# Substitutions in a nanobody against a leucyl aminopeptidase

Target, leucyl aminopeptidase from Acetobacteraceae (possibly a single domain): MSVLLEFLPRPAPSPESLRQSGPIEAPLVALFDSPAAAGQALRAAGATLWREDSPGVVILAPGPGLREKLYAAGAMLVVG

Starting nanobody, the binder: QVQLQESGGGLVQAGGSLRLSCAASGSTSGIRAYGWYRQAPGKQRELVAAITSSGITYYANSVKGRFTISRDNAANTVYLQMNSLKPEDTAVYYCNVKRMISRGYVEDYWGQGTQVTVSS

Predicted complex (target, then binder):
Amino acid sequence: MSVLLEFLPRPAPSPESLRQSGPIEAPLVALFDSPAAAGQALRAAGATLWREDSPGVVILAPGPGLREKLYAAGAMLVVG
Amino acid sequence: QVQLQESGGGLVQAGGSLRLSCAASGSTSGIRAYGWYRQAPGKQRELVAAITSSGITYYANSVKGRFTISRDNAANTVYLQMNSLKPEDTAVYYCNVKRMISRGYVEDYWGQGTQVTVSS
Repeated sequence: MSVLLEFLPRPAPSPESLRQSGPIEAPLVALFDSPAAAGQALRAAGATLWREDSPGVVILAPGPGLREKLYAAGAMLVVG
Repeated sequence: QVQLQESGGGLVQAGGSLRLSCAASGSTSGIRAYGWYRQAPGKQRELVAAITSSGITYYANSVKGRFTISRDNAANTVYLQMNSLKPEDTAVYYCNVKRMISRGYVEDYWGQGTQVTVSS
């Protein structure tokens, strides 16, 4: 999980702006105690990783109830 | 149940430095993270930097390399060292604390804000 996003272009809101029938949703930033904790939590919460900002810090696609799921799965901070 | 006391704002010339402080008191057990947000006139409030209780940090791209967040665990205080300040950094800066109330649920606590003004 840690470095696979190094060369990905920043996702434009193109699919996101077209895939939503409601308001445009901003990505979430989530911080964890470690990269391993982040990986486990993303799987448990069903989160889609857009990129890794740094070890233990991830940028995620928004989703319903995702903040609560991430905190329940061990996130230290969820912003968005 | 958590009270936040901010200090350290003020007027400074471009290129200068300021250090913001935010002391948390009250029911401080369960604090998961401290954050600094800022809001310039006519803009939405944005996250500037955050630090978790375990020491993991995040910085907005606009401040990376210039700002440093740190905390003093014994004093329940978080700091934002702001170097190489630019007029674009002018805003009201707010301290935020996230405290875990129950699994999956946190409460947000906010300071009153401290003005930072960077003159060119």

The target site combines strand residues, including V29, L31, D53, V57, M76, L77 and V79, with loop residues F32, D33 and A75 and helical R67, Y71 and A72. The binder's CDR2 lies over L31 and D33, CDR1 meets M76 and L77, and CDR3 reaches the helix. Numbering is sequential along each chain.

However plausible, the structures and binding effects here are all predicted, not measured. Each variant is made from the baseline, the best design so far, and compared with it.

## A50Y and Y105F

Q: What happens with tyrosine at CDR2 position 50 and phenylalanine at CDR3 position 105?

A: The pair is expected to reduce affinity sharply. Binder A50 grazes target L31 and L77, while binder Y105 has no stable contact. The variant cannot be placed reliably. Tyrosine may crowd the interface, but neither substitution is tested alone.

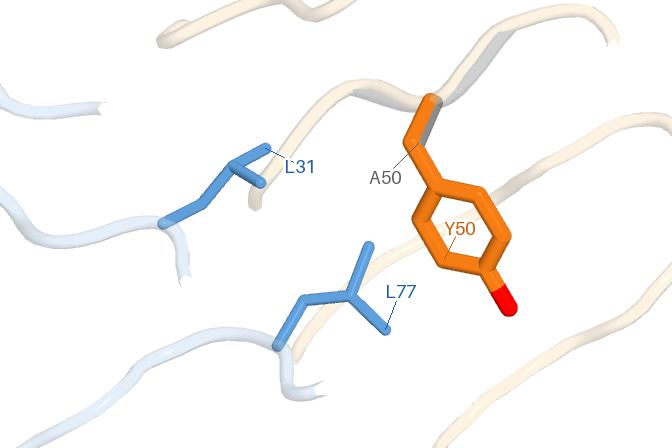
A50Y laid onto the baseline pose by target L31 and L77, with the old side chain gray, the new orange and target residues blue. These views use one predicted model apiece and draw its polar contacts as dashes; the discussion ignores those that don't recur across predictions.

## R32I and S53D

Q: How do isoleucine in CDR1 and aspartate in CDR2 fare together?

A: They are expected to reduce affinity. Binder R32 rests against target M76 and hydrogen-bonds to the target's A75 backbone; isoleucine cannot make that bond and meets target Y71 instead. Binder position 53 brushes target M76 either way. The lost bond or the added negative charge could be responsible.

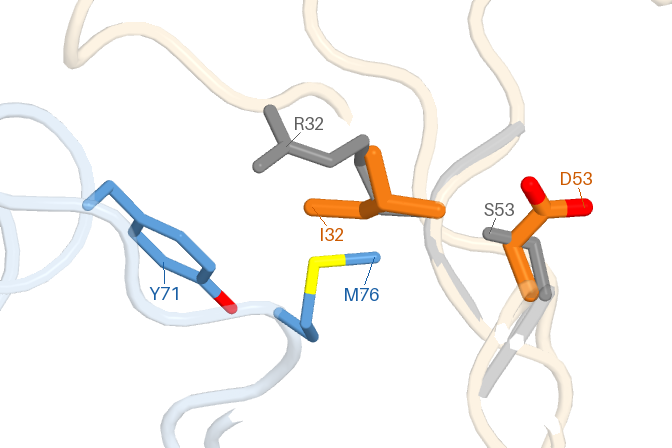
R32I and S53D near target Y71 and M76, with the old binder laid onto the new pose.

## K98F

Q: What does an aromatic ring do at CDR3 position 98?

A: It is expected to reduce affinity. Both side chains contact target L77, but binder R32 loses its bond to target A75. The rigid ring may be too bulky here.

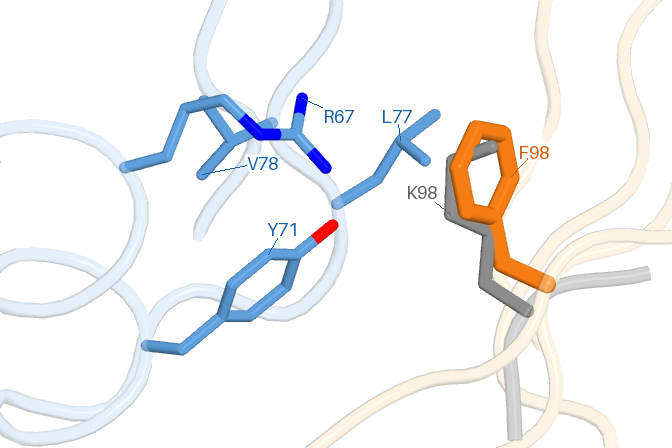
K98F with target R67, Y71, L77 and V78.

## T52I and I56V

Q: What follows when CDR2 takes isoleucine at 52 and valine at 56?

A: The pair is expected to enhance affinity and becomes the baseline. Binder I52 keeps threonine's contacts with target L31 and M76 and adds F32. Binder I56 sat against target L31 and D33, whereas valine only skims these and F32, P55 and V57. Replacing a hydroxyl with hydrocarbon plausibly suits this greasy patch, though the credit cannot be divided. The gain comes despite binder R32 losing its bond to target A75.

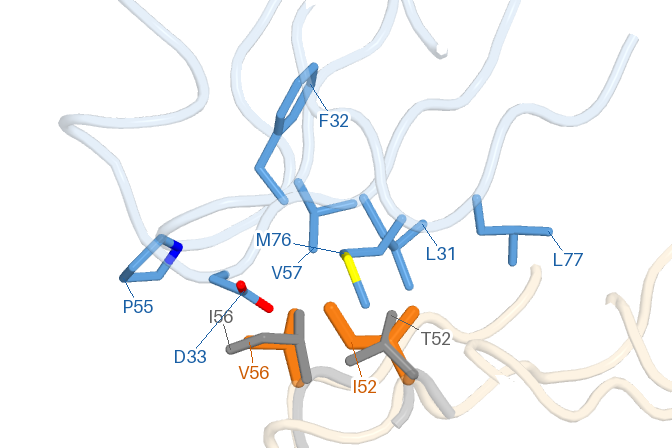
T52I and I56V among target L31, F32, D33, P55, V57 and M76.

## V56A and Y58G

Q: What is the effect of shrinking two CDR2 side chains?

A: A large reduction in affinity is expected. Binder Y58 spans target V29, L31, D53 and V57. Glycine removes that ring while alanine trims the light contacts at binder position 56, and no dependable pose emerges. Together they probably remove too much packing surface.

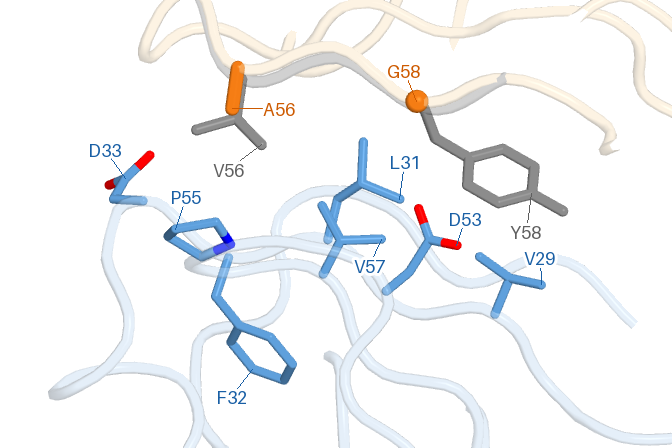
V56A and Y58G laid onto the baseline pose near target V29, L31, D33, D53 and V57.

## S54H

Q: How does histidine serve at CDR2 position 54?

A: It is expected to reduce affinity greatly. Like binder S54, histidine hydrogen-bonds to target D33, but it also presses against that residue and the pose moves. The bond alone seems insufficient when the side chain is this large.

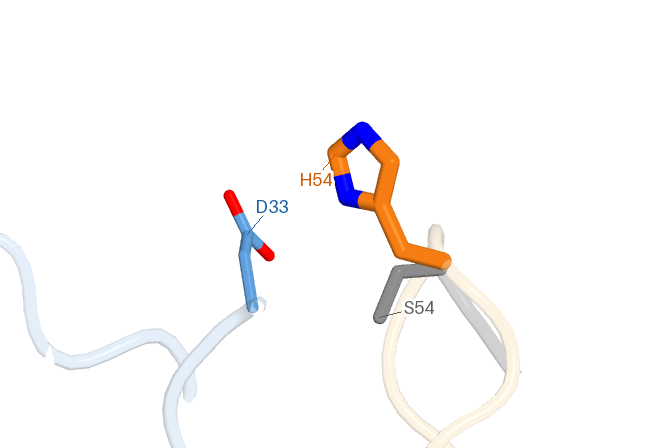
S54H beside target D33.

## S54Q

Q: And flexible, polar glutamine at that position?

A: This too is expected to reduce affinity steeply. Plain contact replaces the hydrogen bond to target D33, and binder I52 and V56 now lean on D33 as well. They may be enclosing a charge that has lost its partner.

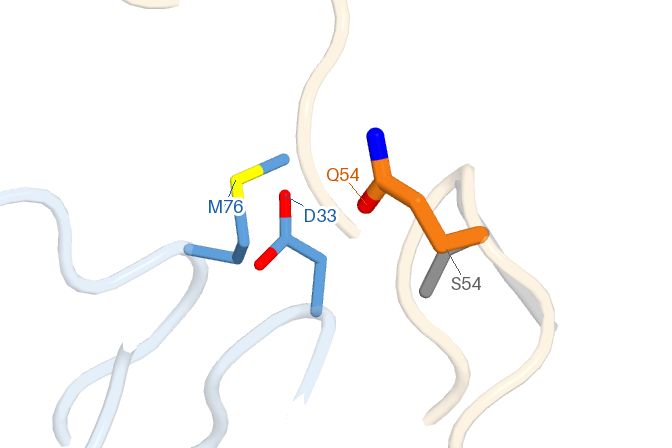
S54Q with target D33 and M76.

## Y58S

Q: What happens when CDR2 position 58 has a hydroxyl without a ring?

A: The variant is expected to reduce affinity severely. Serine reaches only target L31, giving up V29, D53 and V57. This single substitution suggests that tyrosine's broad coverage of the strands matters.

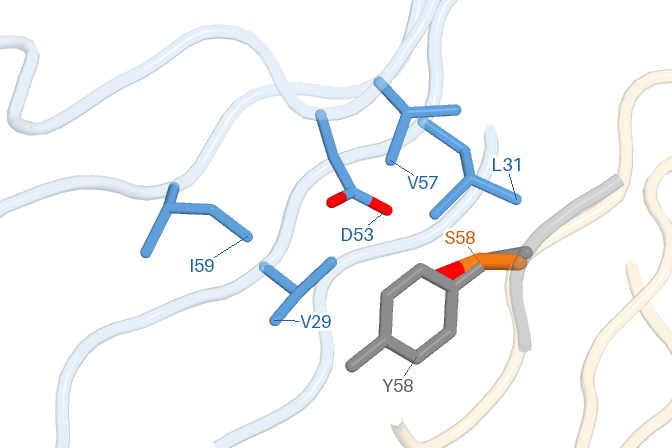
Y58S with target V29, L31, D53, V57 and I59.

## V56L

Q: How does leucine compare with valine at CDR2 position 56?

A: Leucine is expected to reduce affinity. It settles against target L31, G56 and V57, but three contacts vanish: binder I52 with target F32, binder Y58 with target D53, and binder S54's bond to target D33. Binder K98 also nears the like-charged target R67. Leucine's shape apparently disturbs its neighbours.

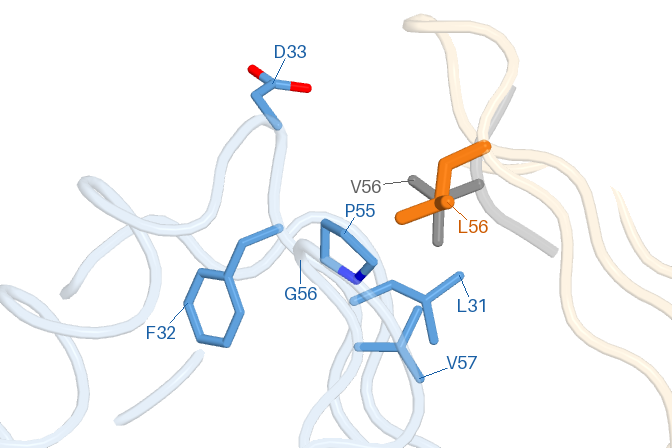
V56L among target L31, F32, D33, P55, G56 and V57.

## V106Y

Q: What does tyrosine bring to CDR3 position 106?

A: Affinity is expected to stay about level, and the baseline stands. Tyrosine keeps valine's contact with target Y71 and adds a hydrogen bond to the target's A75 backbone. The contacts do not explain why this brings no gain.

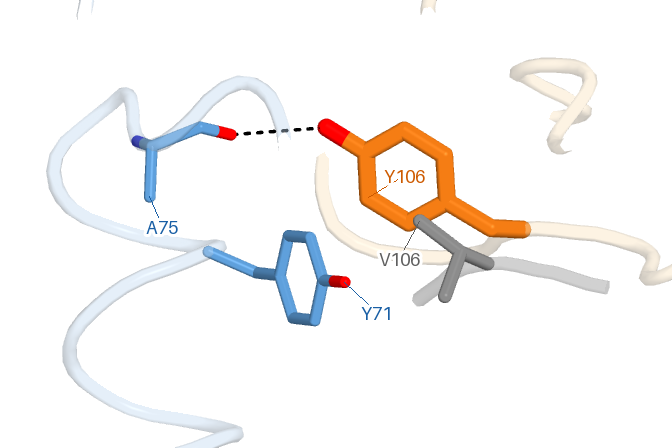
V106Y with target Y71 and A75.

## A33L

Q: What comes of enlarging CDR1 position 33?

A: This is expected to reduce affinity. Leucine adds target M76 to alanine's contact with L77, but the binder shifts. Binder Y58 leaves target D53 and V57, and binder S54 bonds to the backbone of target D33 instead of its side chain. The bulk seems to push CDR2 out of place.

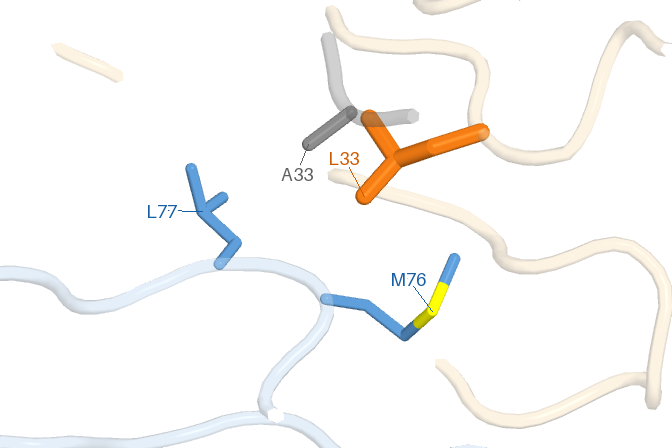
A33L against target M76 and L77.

## S54L

Q: How does a hydrophobic residue fare at CDR2 position 54?

A: Leucine is expected to reduce affinity drastically. It touches target D33 but cannot hydrogen-bond to it. The pose changes, and binder Y58 loses target V57, although binder R32 regains its bond to target A75. Histidine, glutamine and leucine together suggest little room beyond serine.

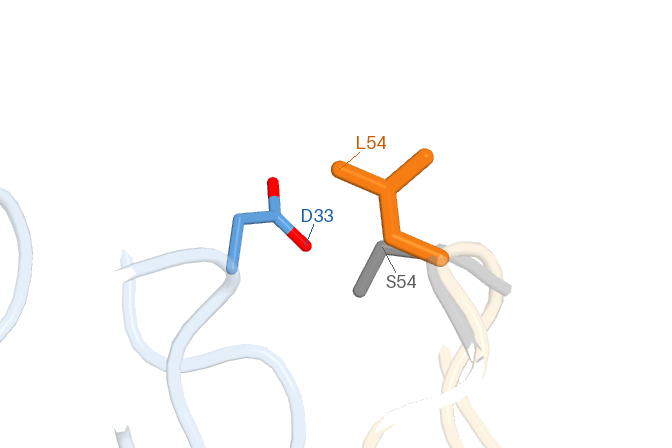
S54L beside target D33.

## I52M and V106M

Q: What do methionines do at CDR2 position 52 and CDR3 position 106?

A: They are expected to reduce affinity heavily. In the baseline, binder I52 nestles among target L31, F32 and M76, and binder V106 meets target Y71; the variant has no trustworthy pose. Since 106 accepts tyrosine, the longer, floppier chain at 52 is the likelier cause, though it is not isolated.

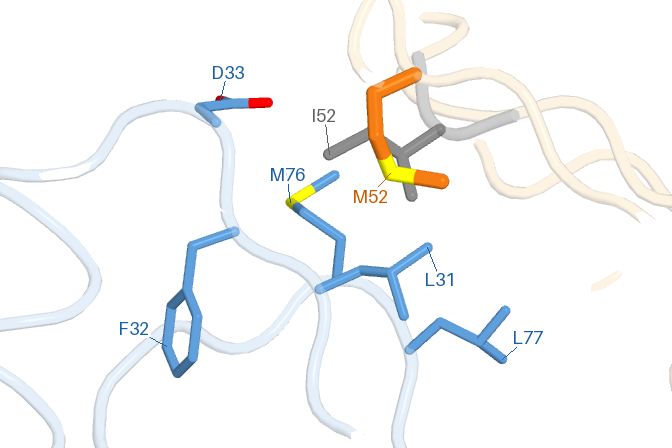
I52M with target L31, F32, D33, M76 and L77.

## S53D and Y58W

Q: What results from aspartate at 53 and tryptophan at 58 in CDR2?

A: Reduced affinity is expected. Binder position 53 loses its faint touch on target M76. Tryptophan keeps target L31 and gains V79, but abandons V29, D53 and V57. Binder S54 now touches target D33 without bonding, while binder R32 recovers its bond to target A75. The larger ring may fit poorly, but the aspartate could also contribute.

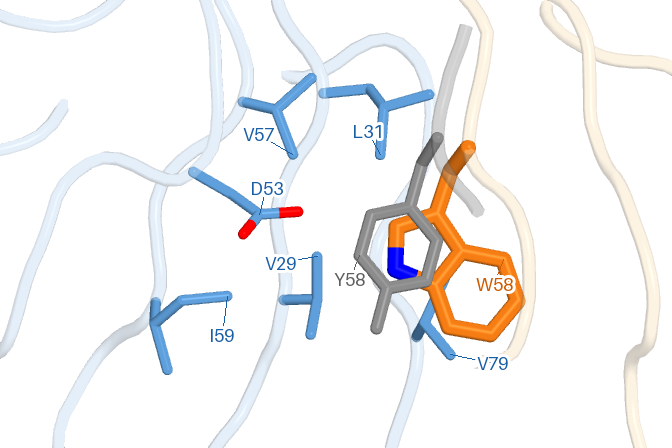
Y58W with target V29, L31, D53, V57 and V79.

## V56D

Q: What does a negative charge do at CDR2 position 56?

A: It is expected to reduce affinity by a wide margin, and no reliable pose is found. Valine lies by target L31, F32, P55, V57 and acidic D33, so aspartate would probably face both poor solvation and repulsion.

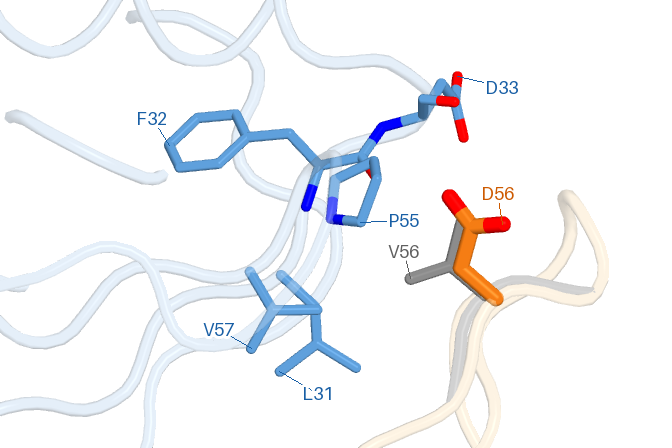
V56D laid onto the baseline pose near target L31, F32, D33, P55 and V57.

## K98T

Q: How does threonine compare with lysine at CDR3 position 98?

A: Threonine is expected to enhance affinity, and this variant becomes the baseline. Contact with target L77 persists, and binder D108 gains a salt bridge to target R67. Removing a long, positive side chain may free D108 to pair with that arginine. Phenylalanine also removed the charge, so small size seems to matter too.

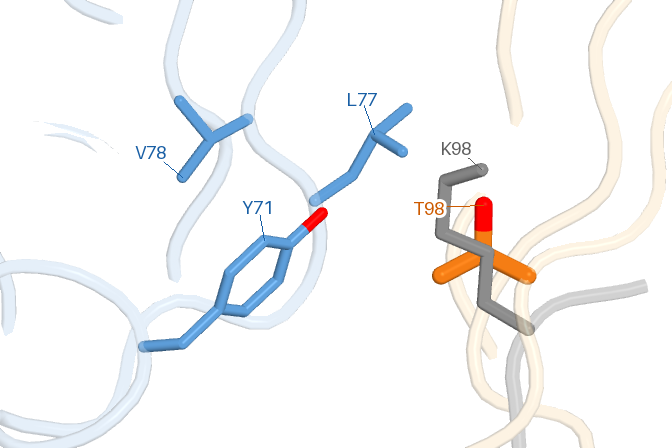
K98T with target Y71, L77 and V78.

## M100R and V106P

Q: What happens with arginine at 100 and proline at 106 in CDR3?

A: Essentially unchanged affinity is expected, so neither is kept. Binder position 100 has no lasting target contact as either residue, and proline preserves valine's contact with target Y71.

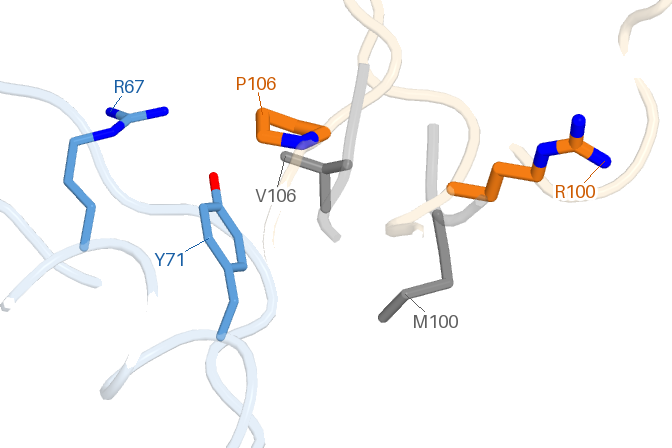
M100R and V106P with target R67 and Y71.

## The resulting design

The best design carries T52I, I56V and K98T. It is expected to enhance affinity greatly over the start, and its interface is predicted with confidence.

Final sequence: QVQLQESGGGLVQAGGSLRLSCAASGSTSGIRAYGWYRQAPGKQRELVAAIISSGVTYYANSVKGRFTISRDNAANTVYLQMNSLKPEDTAVYYCNVTRMISRGYVEDYWGQGTQVTVSS

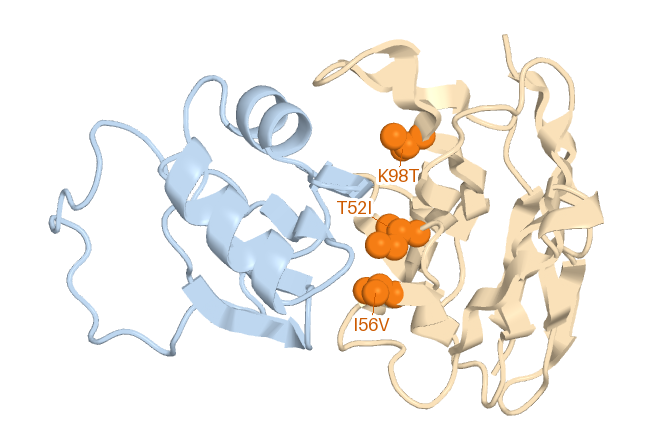
The final complex, with the target pale blue, the binder pale orange and side chains that differ from the start as orange spheres.

## What this target wants

The predictions favor a closely fitted CDR2: isoleucine at 52 against target L31, F32 and M76, paired with valine at 56; small serine at 54 bonding to target D33; and tyrosine at 58 across target V29, L31, D53 and V57.

Around target L77, they favor compact binder residues, alanine at 33 and threonine at 98. Binder position 106, against target Y71, is more permissive. The final model also places binder R32 on target M76, framework Y37 and L47 on target V79, and salt bridges from binder K64 to target D53 and binder D108 to target R67.

They argue against bulk at binder positions 33, 54 and 98, leucine or aspartate at 56, and loss of the ring at 58. An extra contact is unlikely to help if it dislodges those already in place.